# Side-chain swaps in an antibody Fv against a KTSC domain protein

The antibody Fv covered a mixed surface on a KTSC domain-containing protein from Alphaproteobacteria: one face of a helix, parts of the strands, and the surrounding loops. Acidic side chains were common there, interspersed with tyrosines, arginines and aliphatic residues.

Target sequence: MEARIDTKEKWRNTMDRYPVTSSNLAEVGYDPELETLEVQFKSGGVYQYFNVTAVMYERLMSADSLGRYFNKEIKGHYPEAKL

Starting design: VH: QVQLQESGPGLVKPSETLSLTCTVSGGSISDPRYAWGWIRQPPGKGLEWIGSIFSDGSTKYNPSLKSRVTISVDTSKNQFSLKMNSMTAADTAVYYCARILVYPGGYRRTFYFGNLDYWGQGTLVTVSS VL: QSALTQPPSVSGAPGQRVAISCTGSSANIGRKNSVHWYQQLPRTAPKLLIYGSSARPSGVPDRFSGSQSGTSASLVITGLQPEDEADYFCQSYDSSSSSVVFGTGTKVTVL

Structure prediction before any mutation:
């Protein structure tokens, strides 16, 4: 895992993802500058969701149930692309 | 349920080093979504962030304190610790540990600190001869 | 590095509305810098009251509401209750110093 150090903006080829506790989500990544949420599902698919603001990301990560919040507030509400 | 509990001495002599430990239960200190922070509050005054440690062991400190502060993590004990050198009467405060949401870097090596959702009960540290 | 500025105190009678401002800069309040609020009852640890500018954790009454505009944020308490008497702090991330920053704190007094 790459260190989380604010060393000035540096670009990477791939988005970092982190495990989450959810019945259907395996990992989540987020880029605040591109406003892009990336989700790996336990079923195996990886999707990006666009125009997801930092406020929405924080609400997702602070929700009582991350999976329920995602299904209710994000899935189907934002432009998406399967990777 | 995540719970945090501070432990350490309540009395420190001037010029000595404060050493505090925060024990985390109900969650993993290795969870990369979070950083673990120390915050203090002098009696009757406001909150001051001291510093934070990430799951990978990297740290960020309040620039005004960083010359005398070290935060470390012990993943085997699910604990993180604060050392603060050269204590003075001005450092008398309640010291809290807390969990801090971290925005991941995505394609970039940067981060933002978010909210502090779980706090310890706090421990009073008095600096007195 | 700077704290976020809050009024030192506000007061209201039971049932009234009070508002607490939190003023920062483009480095710490804006599109990428959510403002969070904490309630600190006497002799207790701070408790998260509002996160992500306006979201409430489970168990926080809806008479507490938050908003953010420009480089400022606001916490509003409607229907003020005696148990709301506490200190209130705002908090954000300051990107220029890579730091957690707290507001100066506001004591709410219920008359």

All complex structures were predicted, and effects on binding were computed from them rather than measured. The prefixes H: and L: mark the binder's heavy and light chains, and unprefixed residues belong to the target. Numbering is sequential along each chain.

## Step 1: H:D56F and H:R108W

H:Asp56 in CDR-H2 grazed Glu2 and Ala3, while H:Arg108 in CDR-H3 formed salt bridges with Glu9 and Glu33. With both made aromatic, the design was predicted to bind far worse. No reliable complex emerged, though lost charge pairing may have contributed.

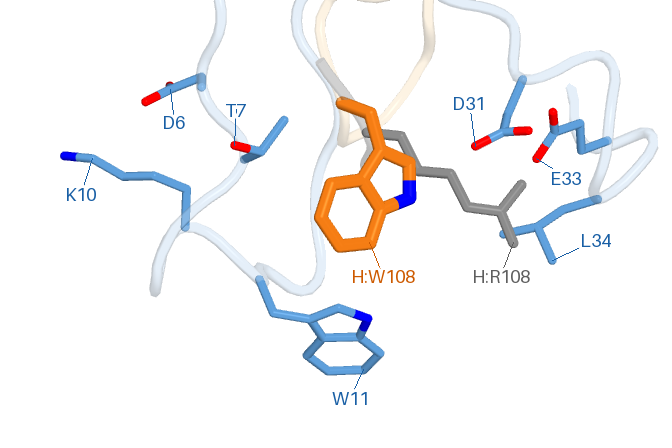
H:R108W is shown near Trp11, Asp31 and Glu33, with the old side chain gray, the new one orange and target residues blue. In every panel, a dashed line is a polar contact in that particular model; some don't hold up in repeat predictions, and the text doesn't count them.

## Step 2: H:P32M, H:G106Y and H:R109D

H:Pro32 in CDR-H1 rested on Tyr18. In CDR-H3, H:Gly106 shared a backbone hydrogen bond with Tyr30, and H:Arg109 paired with Glu2 while lying close to Arg12. Predicted affinity decreased sharply. The binder could not be placed with confidence, leaving the cause unresolved.

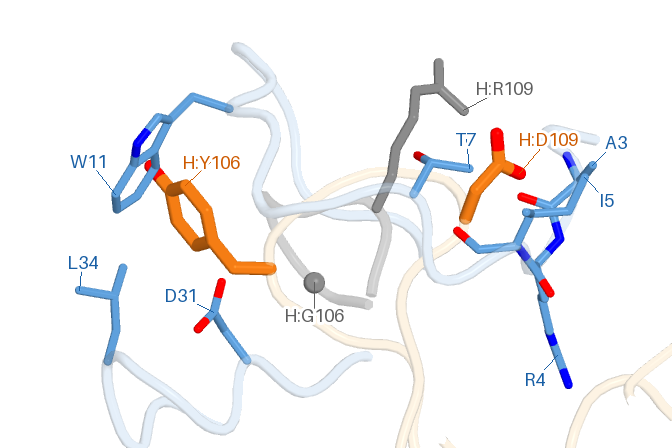
H:G106Y and H:R109D are laid onto the earlier pose, near Arg4, Trp11 and Asp31.

## Step 3: H:G105L and L:S54K

H:Gly105 in CDR-H3 brushed Tyr30 and Asp31, and L:Ser54 in CDR-L2 hydrogen-bonded to Arg59. The swaps were computed to be strongly unfavorable and gave no dependable pose. Leucine may have restricted the loop, or lysine repelled Arg59.

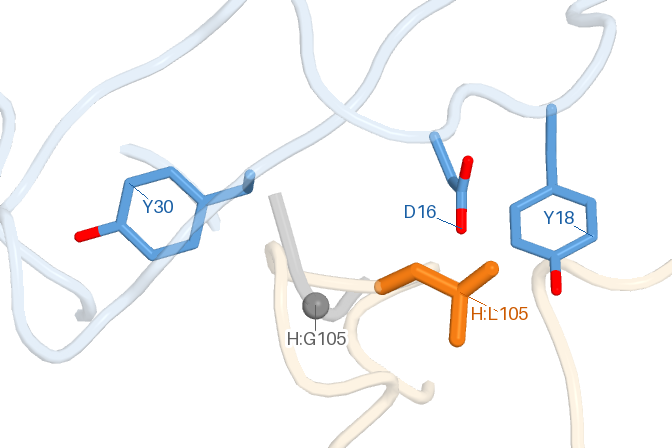
H:G105L is shown with Asp16, Tyr18 and Tyr30.

## Step 4: H:R33K and L:S53G

H:Arg33 in CDR-H1 lay against helical Met61, whereas L:Ser53 in CDR-L2 had no lasting contact. Predicted affinity increased, and both swaps were carried forward. The lysine retained Met61 and hydrogen-bonded to the Pro19 backbone. Meanwhile H:Arg108 lost its salt bridges, and L:Lys32 paired with Glu33. This rearrangement may explain the gain, although neither swap was isolated.

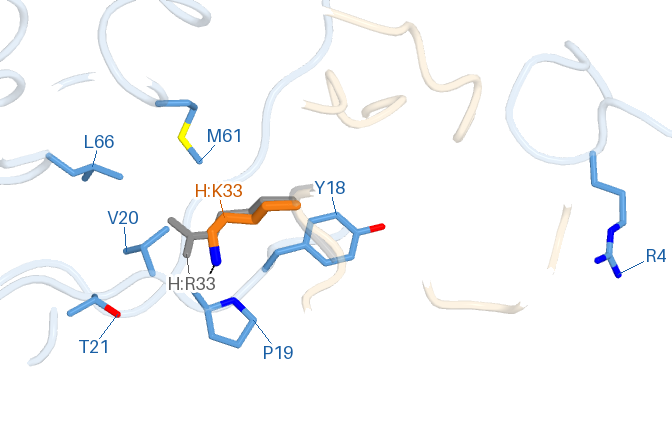
H:R33K is shown with Tyr18, Pro19 and Met61.

## Step 5: H:T110K, L:R31T and L:K32R

H:Thr110 in CDR-H3 hydrogen-bonded to the Thr7 backbone, while L:Arg31 and L:Lys32 in CDR-L1 formed salt bridges with Glu35 and Glu33, respectively. The variant was predicted to bind worse than the best design so far. All these bonds disappeared, even where arginine preserved the charge, suggesting that the placement of charge mattered.

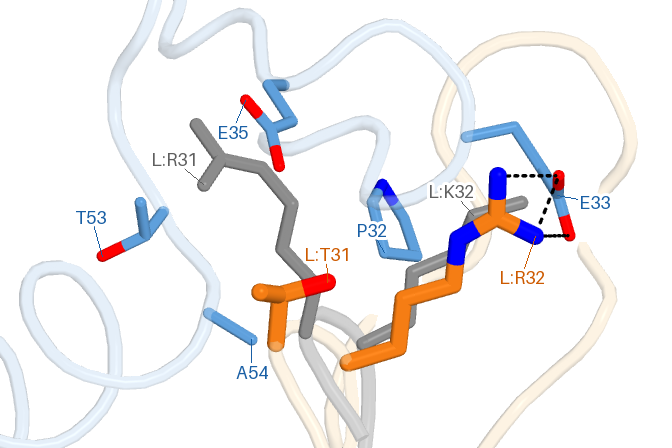
L:R31T and L:K32R appear beside Glu33, Glu35 and Ala54.

## Step 6: H:Y61R, H:V102I and H:P104Y

H:Tyr61 in CDR-H2 had no stable target partner. In CDR-H3, H:Val102 skimmed Tyr57 and H:Pro104 nestled among Tyr18, Tyr30 and Tyr57. The combination was expected to hurt greatly. No trustworthy pose resulted; possibly the tyrosine cluster could not accommodate a larger ring.

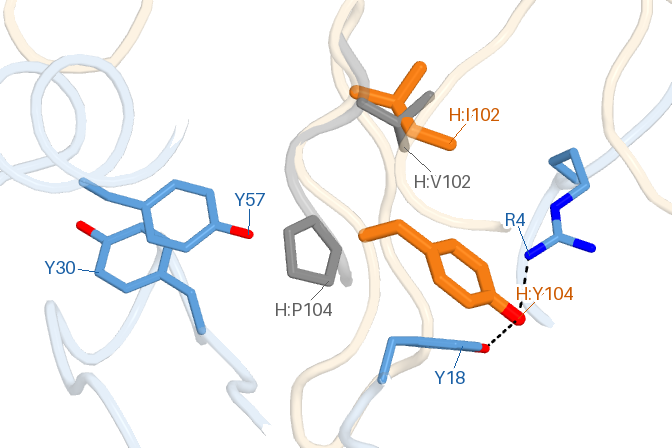
H:P104Y and H:V102I appear with Tyr18, Tyr30 and Tyr57.

## Step 7: H:V102S, H:F111R and L:S34A

The old contacts were all faint: H:Val102 with Tyr57, H:Phe111 in CDR-H3 with Ile5, Asp6 and Tyr18, and L:Ser34 in CDR-L1 with the helix. Predicted affinity was higher, making this the best design so far. Neither new heavy-chain residue engaged the target steadily, but L:Ala34 settled against Val55 and Glu58, and L:Arg31 gained a backbone hydrogen bond with Ala54. A closer fit to the helix plausibly outweighed losses elsewhere, including the Pro19 bond.

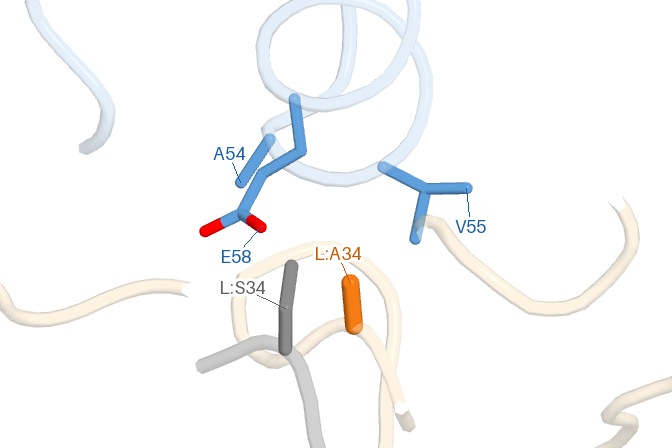
L:S34A is shown with Ala54, Val55 and Glu58.

## Step 8: H:L101V and H:Y103W

Within CDR-H3, H:Leu101 leaned on Glu58 and Met61, and H:Tyr103 on Tyr57. These swaps were computed to be unfavorable. Tryptophan added contact with Tyr30, but valine scarcely reached Met61 and Ser62, so the shorter side chain may have cost more than the larger ring supplied.

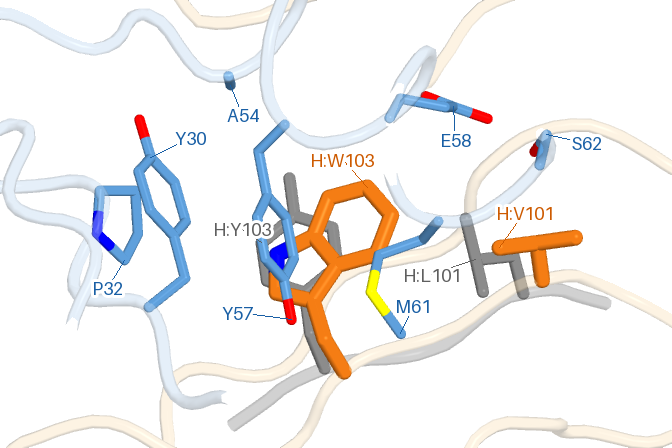
H:Y103W and H:L101V appear with Tyr30, Tyr57, Glu58 and Met61.

## Step 9: H:P104N and L:G52H

H:Pro104 now rested on Tyr18, and the backbone of L:Gly52 in CDR-L2 hydrogen-bonded to Arg59. Predicted affinity was much lower, with no convincing complex. Proline and glycine both have unusual backbone preferences, so either swap could have distorted its loop.

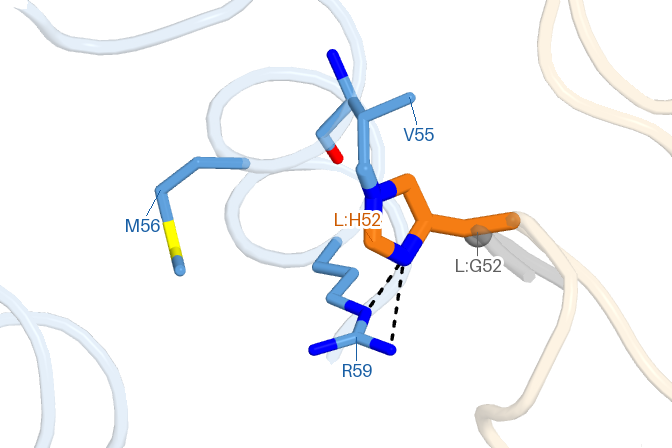
L:G52H is shown with Val55, Met56 and Arg59.

## Step 10: H:Y107Q and L:K32L

H:Tyr107 in CDR-H3 lay against Thr14, Met15, Asp31 and Leu34, with hydrogen bonds to Asn13, Asp31 and Gln48. L:Lys32 paired with Glu33. Replacing them was expected to hurt severely. Glutamine only grazed Arg12, and leucine could form no salt bridge. Losing the tyrosine's broad network probably contributed.

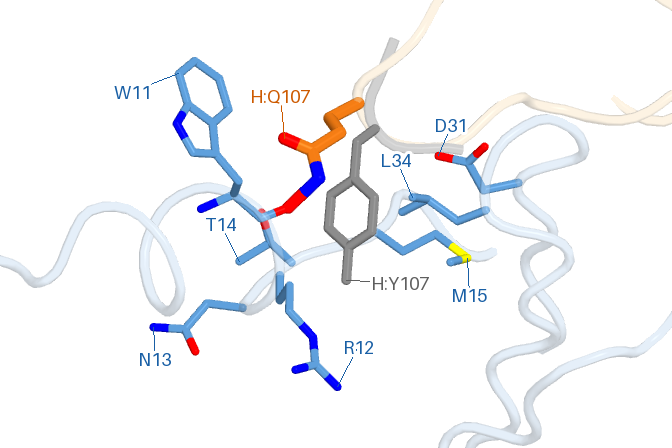
H:Y107Q is shown with Thr14, Met15, Asp31 and Leu34.

## Step 11: L:A34T

L:Ala34 sat against Val55 and Glu58. Threonine left predicted affinity essentially unchanged and was not retained. It contacted Ala54 and Val55, while L:Arg31 lost its bond to Ala54 but gained packing against Glu35. These shifts apparently balanced.

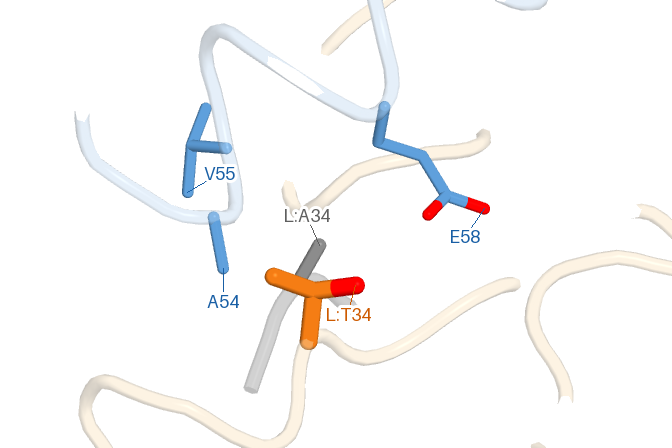
L:A34T appears beside Ala54, Val55 and Glu58.

## Step 12: L:G52F

L:Gly52, whose backbone bonded to Arg59, was now swapped alone. The variant was predicted to bind far worse and could not be reliably positioned. A bulky side chain probably did not fit beside the helix, or the loop needed glycine's flexibility.

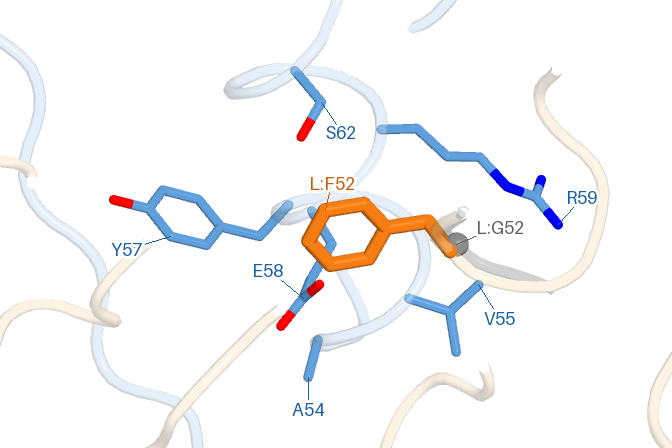
L:G52F is laid onto the earlier pose, near Val55, Glu58 and Arg59.

## Step 13: H:G106N and H:R108Y

By now H:Gly106 only brushed residues including Met15, Asp16 and Tyr30, and H:Arg108 skimmed Glu9, Asp31 and Glu33. Predicted affinity decreased steeply. Asparagine met Asp31, the new tyrosine found no steady partner, and the intervening H:Tyr107 lost Asn13, Thr14 and Met15. Altering its neighbors seemed to have dislodged it.

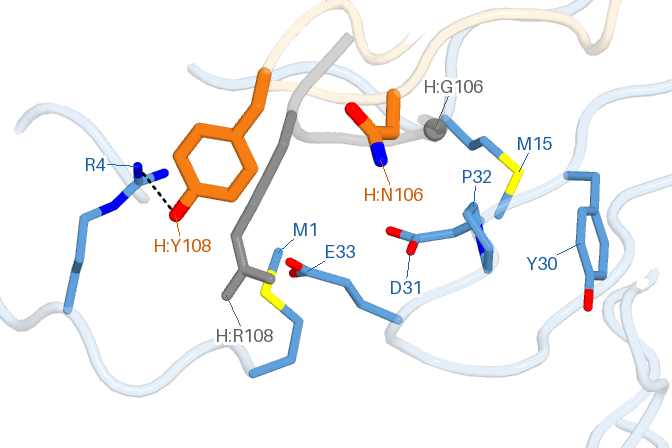
H:G106N and H:R108Y appear with Met15, Asp31 and Glu33.

## Step 14: L:K32Q

L:Lys32 held a salt bridge with Glu33. Its replacement was computed to be about neutral, and lysine stayed. Glutamine hydrogen-bonded to Glu35 and the backbones of Pro32 and Ala54, which presumably compensated for the missing charge.

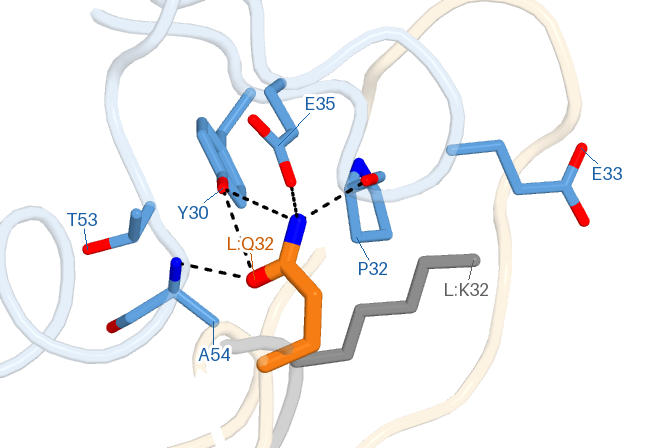
L:K32Q is shown with Pro32, Glu33, Glu35 and Ala54.

## Step 15: H:R109G

H:Arg109 formed a salt bridge with Asp16 but lay near the similarly charged Arg12. The glycine variant was predicted to bind better and became the best design so far. Glycine merely grazed Arg12. New hydrogen bonds linked H:Pro32 and H:Ser102 to Tyr18, and H:Lys33 to Met61, although H:Tyr107 lost its bond to Asn13. Reduced repulsion or added flexibility may have let the loops settle.

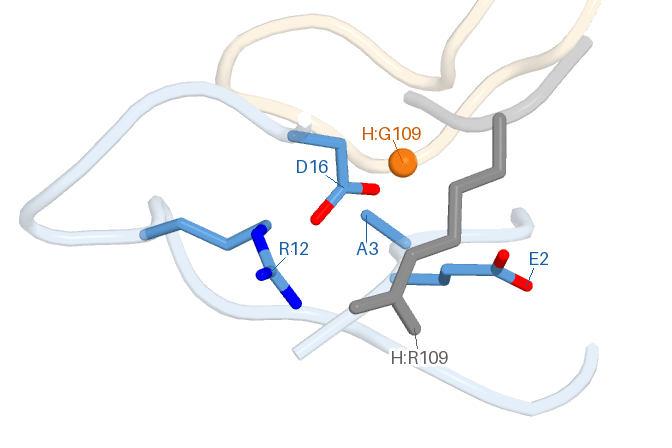
H:R109G is shown with Glu2, Arg12 and Asp16.

## Step 16: H:G109D and L:G52S

H:Gly109 lightly touched Arg12, and L:Gly52 still bonded to Arg59. Swapping both was computed to be highly unfavorable and yielded no credible pose. Even serine may have been unsuitable in place of L:Gly52, though aspartate near Asp16 could also have been responsible.

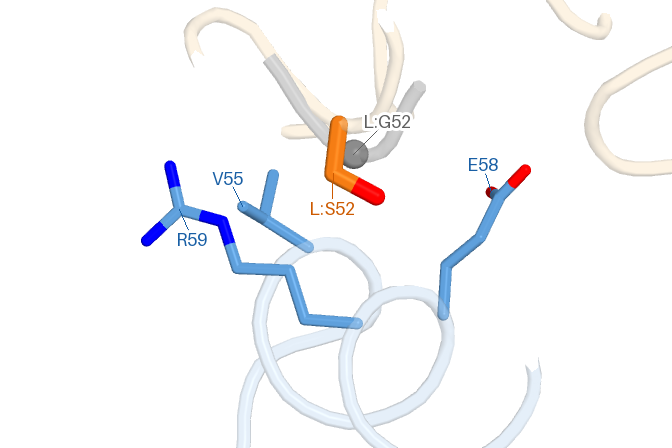
L:G52S appears beside Val55, Glu58 and Arg59.

## Step 17: H:T110R, H:R111E and L:G53S

H:Thr110 had no persistent contact, H:Arg111 skimmed Tyr18, and L:Gly53 brushed Arg59. Predicted affinity was far lower. The glutamate and serine made only glancing contacts. H:Arg110 lay against Tyr18 and hydrogen-bonded to it, but H:Pro32, H:Ser102 and H:Tyr103 lost their bonds to that residue, suggesting that a better network had been displaced.

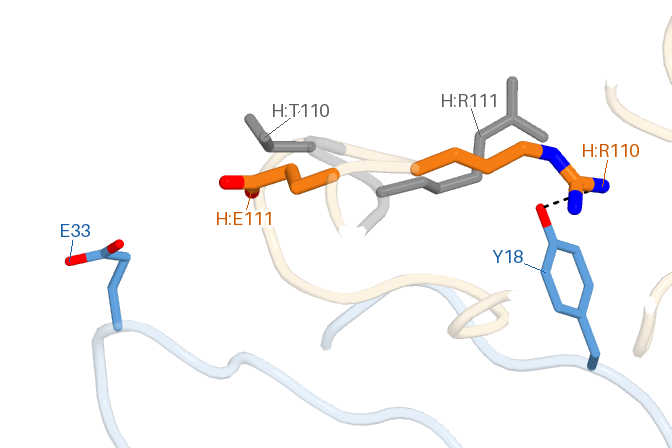
H:T110R and H:R111E appear near Tyr18 and Glu33, with the old binder laid onto the new pose.

## The resulting design

The best design overall came from step 15 and carried H:R33K, H:V102S, H:R109G, H:F111R, L:S34A and L:S53G. It was predicted to bind far better than the starting Fv, with a confidently modelled interface.

Final design: VH: QVQLQESGPGLVKPSETLSLTCTVSGGSISDPKYAWGWIRQPPGKGLEWIGSIFSDGSTKYNPSLKSRVTISVDTSKNQFSLKMNSMTAADTAVYYCARILSYPGGYRGTRYFGNLDYWGQGTLVTVSS VL: QSALTQPPSVSGAPGQRVAISCTGSSANIGRKNAVHWYQQLPRTAPKLLIYGGSARPSGVPDRFSGSQSGTSASLVITGLQPEDEADYFCQSYDSSSSSVVFGTGTKVTVL

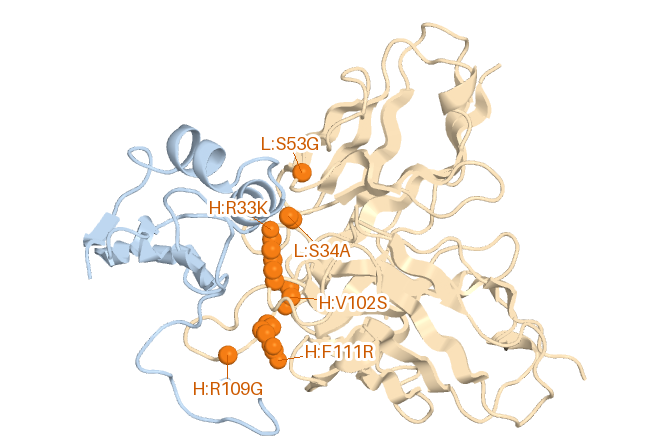
The final complex is shown with the target pale blue, the binder pale orange and side chains that differ from the start as orange spheres.

## What the predictions favored

The predictions favored a CDR-H3 spanning the target's loops, strands and helix. Its main anchors were the aromatic, hydrogen-bonding H:Tyr107 at Thr14, Met15, Leu34 and Gln48, H:Tyr103 and compact H:Pro104 among the target's tyrosines, and H:Leu101, long enough to reach Glu58 and Met61. H:Pro32 and the small, polar H:Ser102 helped hold Tyr18. These preferences were inferred from contacts and combined swaps, whereas glycine's advantage over arginine at H:109 was isolated.

On the light chain, the models favored small residues facing the helix: glycine at L:52, whose backbone joined L:Ser54 in bonding to Arg59, and alanine or threonine at L:34. The acidic patch of Glu33 and Glu35 suited arginine at L:31 and either lysine or hydrogen-bonding glutamine at L:32.

The predictions argued against replacing L:Gly52, especially with a bulky residue. Less directly, they disfavored enlarging H:Gly105 or H:Gly106, removing H:Pro104 or H:Tyr107, and gaining a new contact at the expense of the hydrogen bonds around Tyr18.